# Thioredoxin domain-containing protein: mutations in a two-helix contact surface

Target, thioredoxin domain-containing protein: MEALLDDDEFEGNADAPITIVEFSDFECPFCGRFYTDTLGQLREKYVETGKVKIIFRDFPLSFHPEATPAAEASECAADQGKFWEFHDLIFENQTTMSAASYKQWAADLGLDTEQFNSCVDDGTHAAEVRADFAAGQAAGVSGTPTFFINGQKVVGAQPFSVFEQIIEAELAE

Starting binder, a 70-residue minibinder: SSERERMKAIKLKQIKGYLRDQLAVLLEVGTKKDIEDLFAEVLRHARAAGISTKEFEEKERKVIKEVDKQ

All structures and binding effects below were computed from models, not measured, and should be read as predictions.

## Helix 1 against the target's 61–63 loop, F30 and T144

Trial 1 combined two mutations on the binder's first helix, Q14S/V25A. In the starting design, Q14 lay against target residues L61, S62 and F63, and its side chain hydrogen-bonded to both the backbone and the side chain of S62. V25, further along the helix, packed against Q158. The Q14S/V25A variant's affinity probably sank far below that of the parent sequence, which was kept. S14 retained only a hydrogen bond to S62 and contact with F63, while A25 made just marginal contact with V155 and Q158. Contacts from K11 to S62 and from D21 to V155 also disappeared. Both new side chains are smaller, which probably cost contact area, but the pair does not show which mutation mattered more.

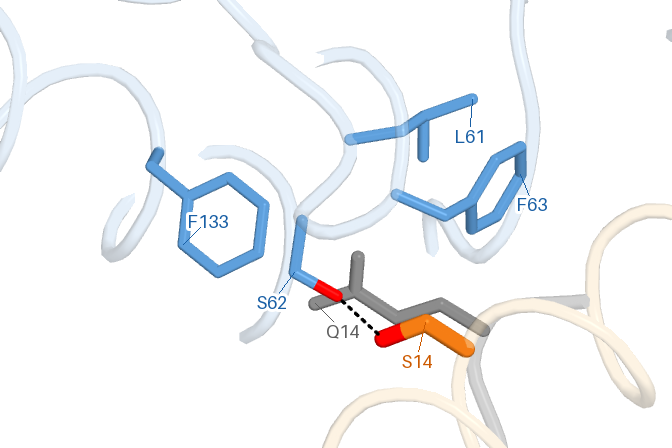
Close-up of Q14S with target residues L61, S62, F63 and F133, showing the old side chain in gray, the new one in orange and the target in blue. Only one of the repeated predictions is pictured each time, with dashes for its possible hydrogen bonds; the text follows the consensus of the predictions, so the two can differ.

Trial 2 tested L26A. L26 sat on helix 1 and packed against F30, an aromatic residue on a target helix. My guess is that L26A weakened binding, so L26 stayed in the parent sequence. A26 had no lasting contact with the target, although K11 gained one with F63. The likely reason is size: alanine's single methyl group offers F30 far less hydrophobic surface than leucine does.

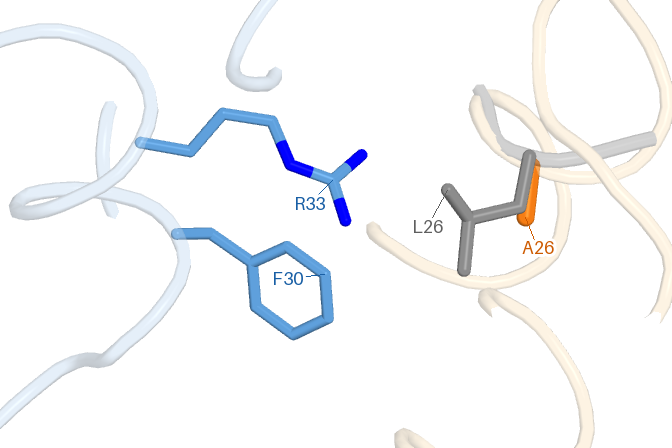
Close-up of L26A with target residues F30 and R33.

Trial 3 tested Q22R. Q22, also on helix 1, packed against F30, and its side chain hydrogen-bonded to the backbone of T144 in a target loop. Introduced into the parent sequence, Q22R was predicted to produce a large loss in binding to the target, and it was not carried forward. The model did not settle on a dependable position for R22, so its new contacts cannot be described. Arginine is longer than glutamine and positively charged, and it probably fitted poorly where a neutral amide had met both an aromatic ring and a backbone group.

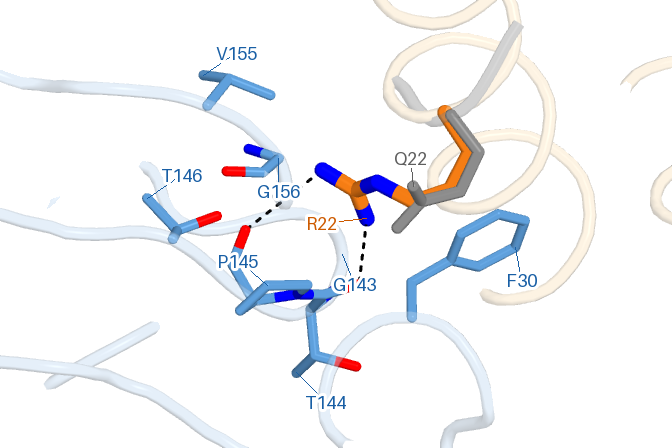
Close-up of Q22R with target residues F30, G143, T144, P145, T146, V155 and G156.

Trial 4 tested K11E. K11 lay near the start of the interface on helix 1, where it packed against S62. One would expect the K11E variant to have bound the target more weakly than the parent sequence, which therefore remained unchanged. E11 made only fleeting contact with S62 and F63. The mutation replaced a long, positively charged side chain with a shorter, negatively charged one, and the reduced reach may explain the thinner contact.

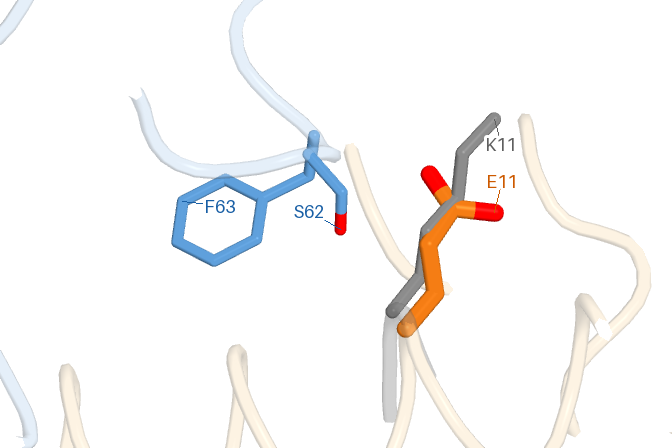
Close-up of K11E with target residues S62 and F63.

Trial 5 combined K11L/R20K. K11 again started from its contact with S62, while R20, on the same helix, hydrogen-bonded to S142 in a target loop. K11L/R20K was predicted to render the binder less potent at binding the target, and neither mutation was kept. L11 packed against both S62 and F63, so contact at that position had not shrunk. K20, however, had no steady target contact. Loss of the hydrogen bond to S142 is a plausible cause, though the pairing leaves the separate effects unresolved.

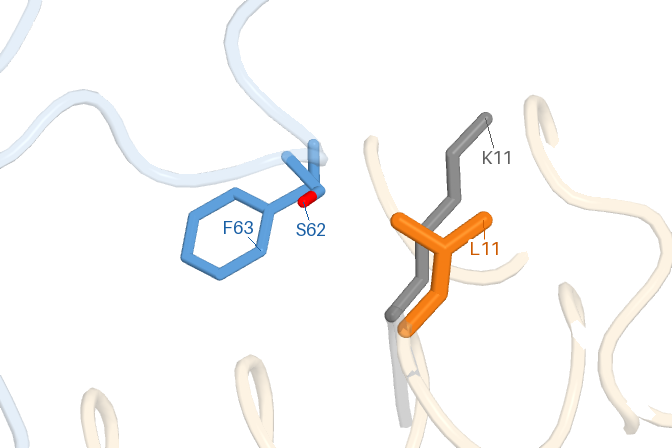
Close-up of K11L with target residues S62 and F63.

## Helix 2 beside F63, P29 and H64

Trial 6 moved to the second helix with H45N. H45 packed against F63 and H64, and its side chain hydrogen-bonded to the backbone of F63. The H45N variant's affinity probably rose above that of the parent sequence, so N45 was carried forward into every later trial. N45 kept its packing against F63 but lost the hydrogen bond and the contact with H64. The listed contacts therefore do not explain the gain. Asparagine is smaller than histidine and still polar, but whether either property was responsible remains open.

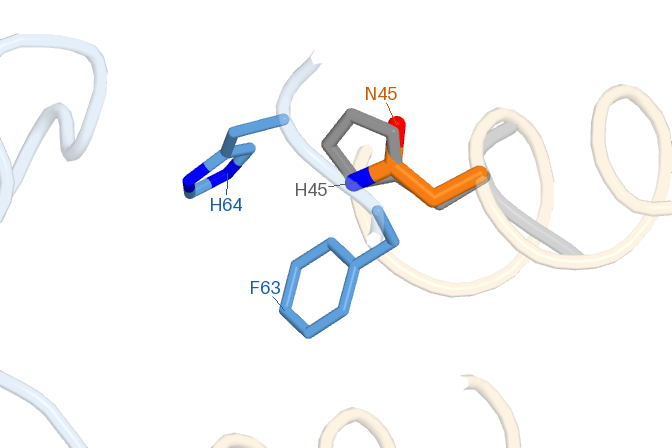
Close-up of H45N with target residues F63 and H64.

Trial 7 tested E41K in the parent sequence now carrying N45. E41, on helix 2, packed against P29 and hydrogen-bonded to H64. My guess is that E41K weakened binding greatly, and E41 was retained. K41 could not be placed reliably in the model, so no replacement contacts can be named. The mutation reversed the side chain's charge, and a positive group was probably a poor substitute for an acidic one beside H64, which can itself carry positive charge.

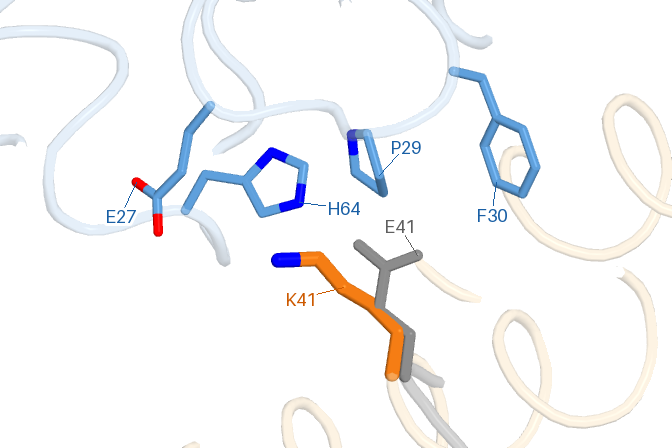
Close-up of E41K with target residues E27, P29, F30 and H64.

## The aromatic position on helix 1 and its neighbors

Trial 8 tested Y18F. Y18 occupied the middle of the helix 1 contact surface and packed against C28, F30, L61 and F63 of the target. Introduced into the parent sequence, Y18F was predicted to produce a loss in binding to the target, and Y18 remained. F18 kept all four contacts, while Q14 nearby lost its packing against L61. The mutation removed only the hydroxyl group, so the ring alone was apparently not a full replacement. No hydrogen bond from Y18 had been seen, however, and the contacts do not reveal what the hydroxyl contributed.

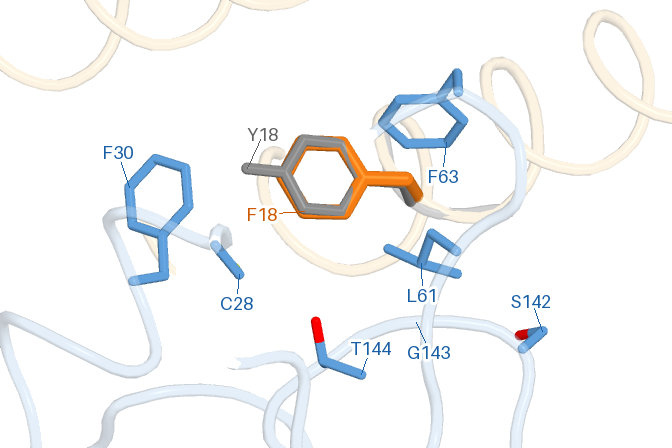
Close-up of Y18F with target residues C28, F30, L61, F63, S142, G143 and T144.

Trial 9 returned to K11E, this time with N45 in place. K11 still packed against S62. One would expect the K11E variant to have bound the target much more weakly than the parent sequence, and K11 was kept. As before, E11 only grazed S62 and F63. The loss was again consistent with a shorter, oppositely charged side chain being poorly suited here, although the contacts do not show why it appeared larger than in the earlier background.

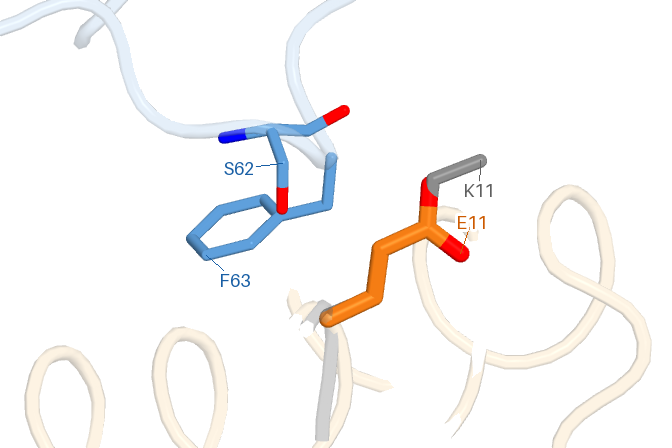
Close-up of K11E with target residues S62 and F63, in the binder carrying N45.

Trial 10 combined Y18L/L26M. Y18 touched C28, F30, L61 and F63, and L26 packed against F30. Y18L/L26M was predicted to render the binder neither more nor less potent at binding the target, and the parent sequence was left as it was. L18 held on to F30 and F63 but no longer touched C28 or L61. M26 still packed against F30. Two hydrogen bonds elsewhere were lost, from D21 to the backbone of G143 and from E41 to H64. Continued hydrophobic packing on F30 may have helped offset these losses, but neither mutation can be judged alone.

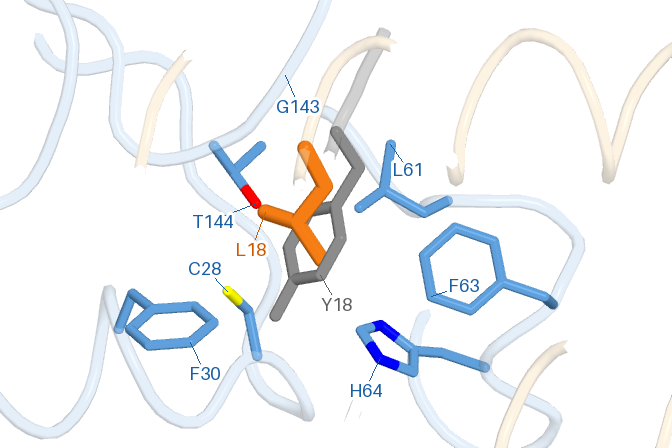
Close-up of Y18L with target residues C28, F30, L61, F63, H64, G143 and T144.

## Polar contacts on both helices

Trial 11 combined R20K on helix 1 with E41Q on helix 2. R20 hydrogen-bonded to S142, while E41 packed against P29 and hydrogen-bonded to H64. The R20K/E41Q variant's affinity probably sank far below that of the parent sequence, and both original residues stayed. K20 again lacked a steady contact, whereas Q41 preserved both of E41's interactions. The missing hydrogen bond to S142 and the removal of negative charge at position 41 could each have contributed; the double change does not separate them.

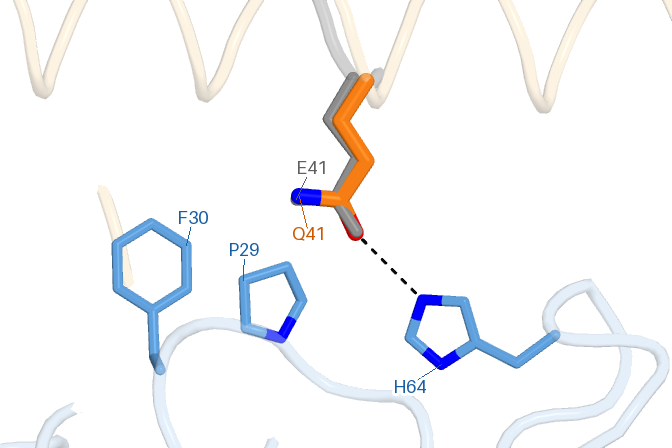
Close-up of E41Q with target residues P29, F30 and H64.

Trial 12 combined Q14R/E41L. Q14 packed against L61, S62 and F63 and hydrogen-bonded to S62, while E41 had its contacts with P29 and H64. My guess is that Q14R/E41L weakened binding greatly, and neither mutation was adopted. The model gave no trustworthy position for R14 or L41. At position 14, a larger charged group replaced a neutral amide; at position 41, a side chain unable to hydrogen-bond replaced an acidic one. Either change could plausibly have done harm.

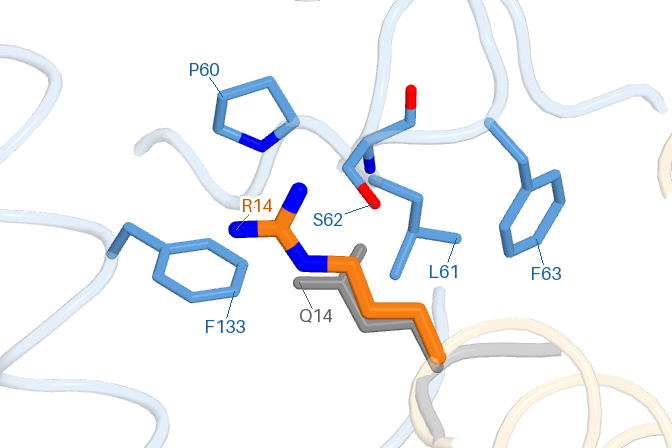
Close-up of Q14R with target residues P60, L61, S62, F63 and F133, with the variant laid onto the earlier design's pose.

## The edge of helix 1

Trial 13 tested I10V. I10 sat at the margin of the interface and made only slight contact with S62. Introduced into the parent sequence, I10V was predicted to produce no net change in binding to the target, and I10 was kept. V10 made the same slight contact. Valine is hydrophobic like isoleucine and only a little smaller, which fits the small effect at a peripheral position.

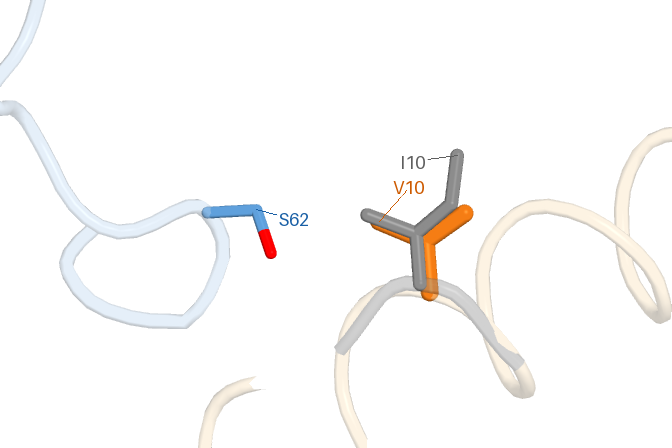
Close-up of I10V with target residue S62.

## Position 22 and the outer part of helix 2

Trial 14 combined Q22N on helix 1 with E36L on helix 2. Q22 packed against F30 and hydrogen-bonded to the backbone of T144; E36 had no steady target contact. One would expect the Q22N/E36L variant to have bound the target more tightly than the parent sequence, and both mutations were carried forward. N22 preserved both of Q22's interactions, L36 still lacked a target contact, and Y18 gained packing against H64. Asparagine's shorter side chain kept the useful amide, but the contacts do not show which mutation brought the improvement.

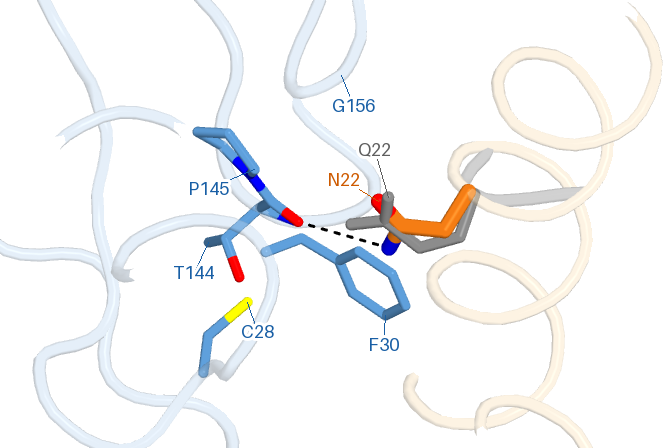
Close-up of Q22N with target residues C28, F30, T144, P145 and G156.

## Positions 11 and 18 together

Trial 15 combined K11F/Y18N in this updated parent sequence. K11 packed against S62, and Y18 now touched C28, F30, L61, F63 and H64. K11F/Y18N was predicted to render the binder far less potent at binding the target, and neither mutation was kept. F11 still packed against S62. N18 kept L61 and F63 and added G143, a backbone-to-backbone hydrogen bond with S142 and a side-chain hydrogen bond to the backbone of T144, but lost C28, F30 and H64. Replacing a large aromatic side chain with a small polar one probably cost more than the new hydrogen bonds returned, though K11F may also have contributed.

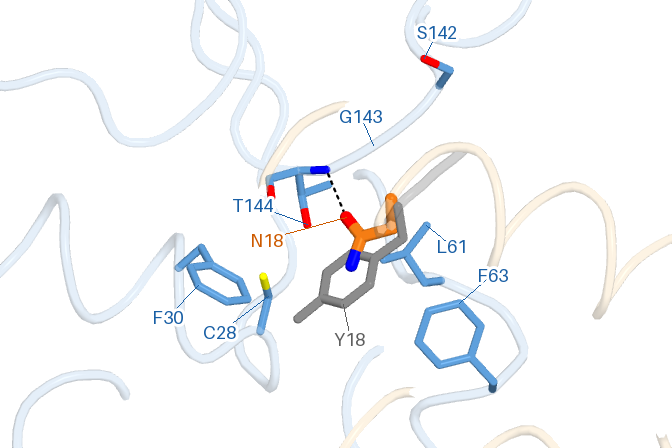
Close-up of Y18N with target residues C28, F30, L61, F63, S142, G143 and T144.

## The final interface and what the target favors

The best design overall carried Q22N, E36L and H45N, and was predicted to bind far more tightly than the starting binder.

Final binder: SSERERMKAIKLKQIKGYLRDNLAVLLEVGTKKDILDLFAEVLRNARAAGISTKEFEEKERKVIKEVDKQ

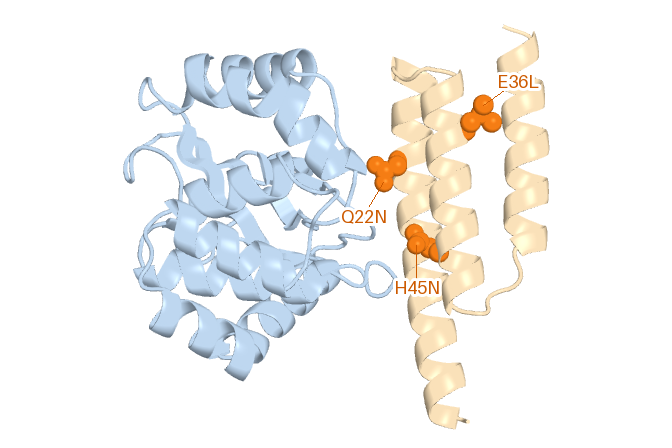
The whole final complex, with the target in pale blue, the binder in pale orange and the side chains that differ from the start as orange spheres.

The predictions favor a helix 1 that combines hydrophobic contact with F30 and F63 and polar contact with the nearby loops. Position 26 calls for a sizeable hydrophobic side chain: alanine was predicted to weaken binding, while methionine was tolerated alongside Y18L. Position 18 favors tyrosine. Phenylalanine alone fell short, leucine was tested only with L26M, and asparagine fared badly only in company with K11F.

Position 14 appears to need glutamine's neutral amide beside S62, although both replacements were tested in pairs. Position 22 also favors a neutral amide that reaches T144's backbone; arginine is best avoided, and asparagine was compatible with improvement. Lysine remains the safest choice at position 11, where glutamate was unfavorable in two backgrounds. At position 20, arginine's contact with S142 seems worth keeping, but lysine was never tested there alone.

On helix 2, position 41 favors glutamate next to P29 and H64. Lysine was strongly unfavorable, while the doubts about glutamine and leucine come from paired mutations. Asparagine is favored over histidine at position 45, for reasons the contacts leave unclear. D21, D34 and L38 also touch the target in the final model, through S142 and G143, R33, and F30 respectively, but none was mutated, so their importance remains untested.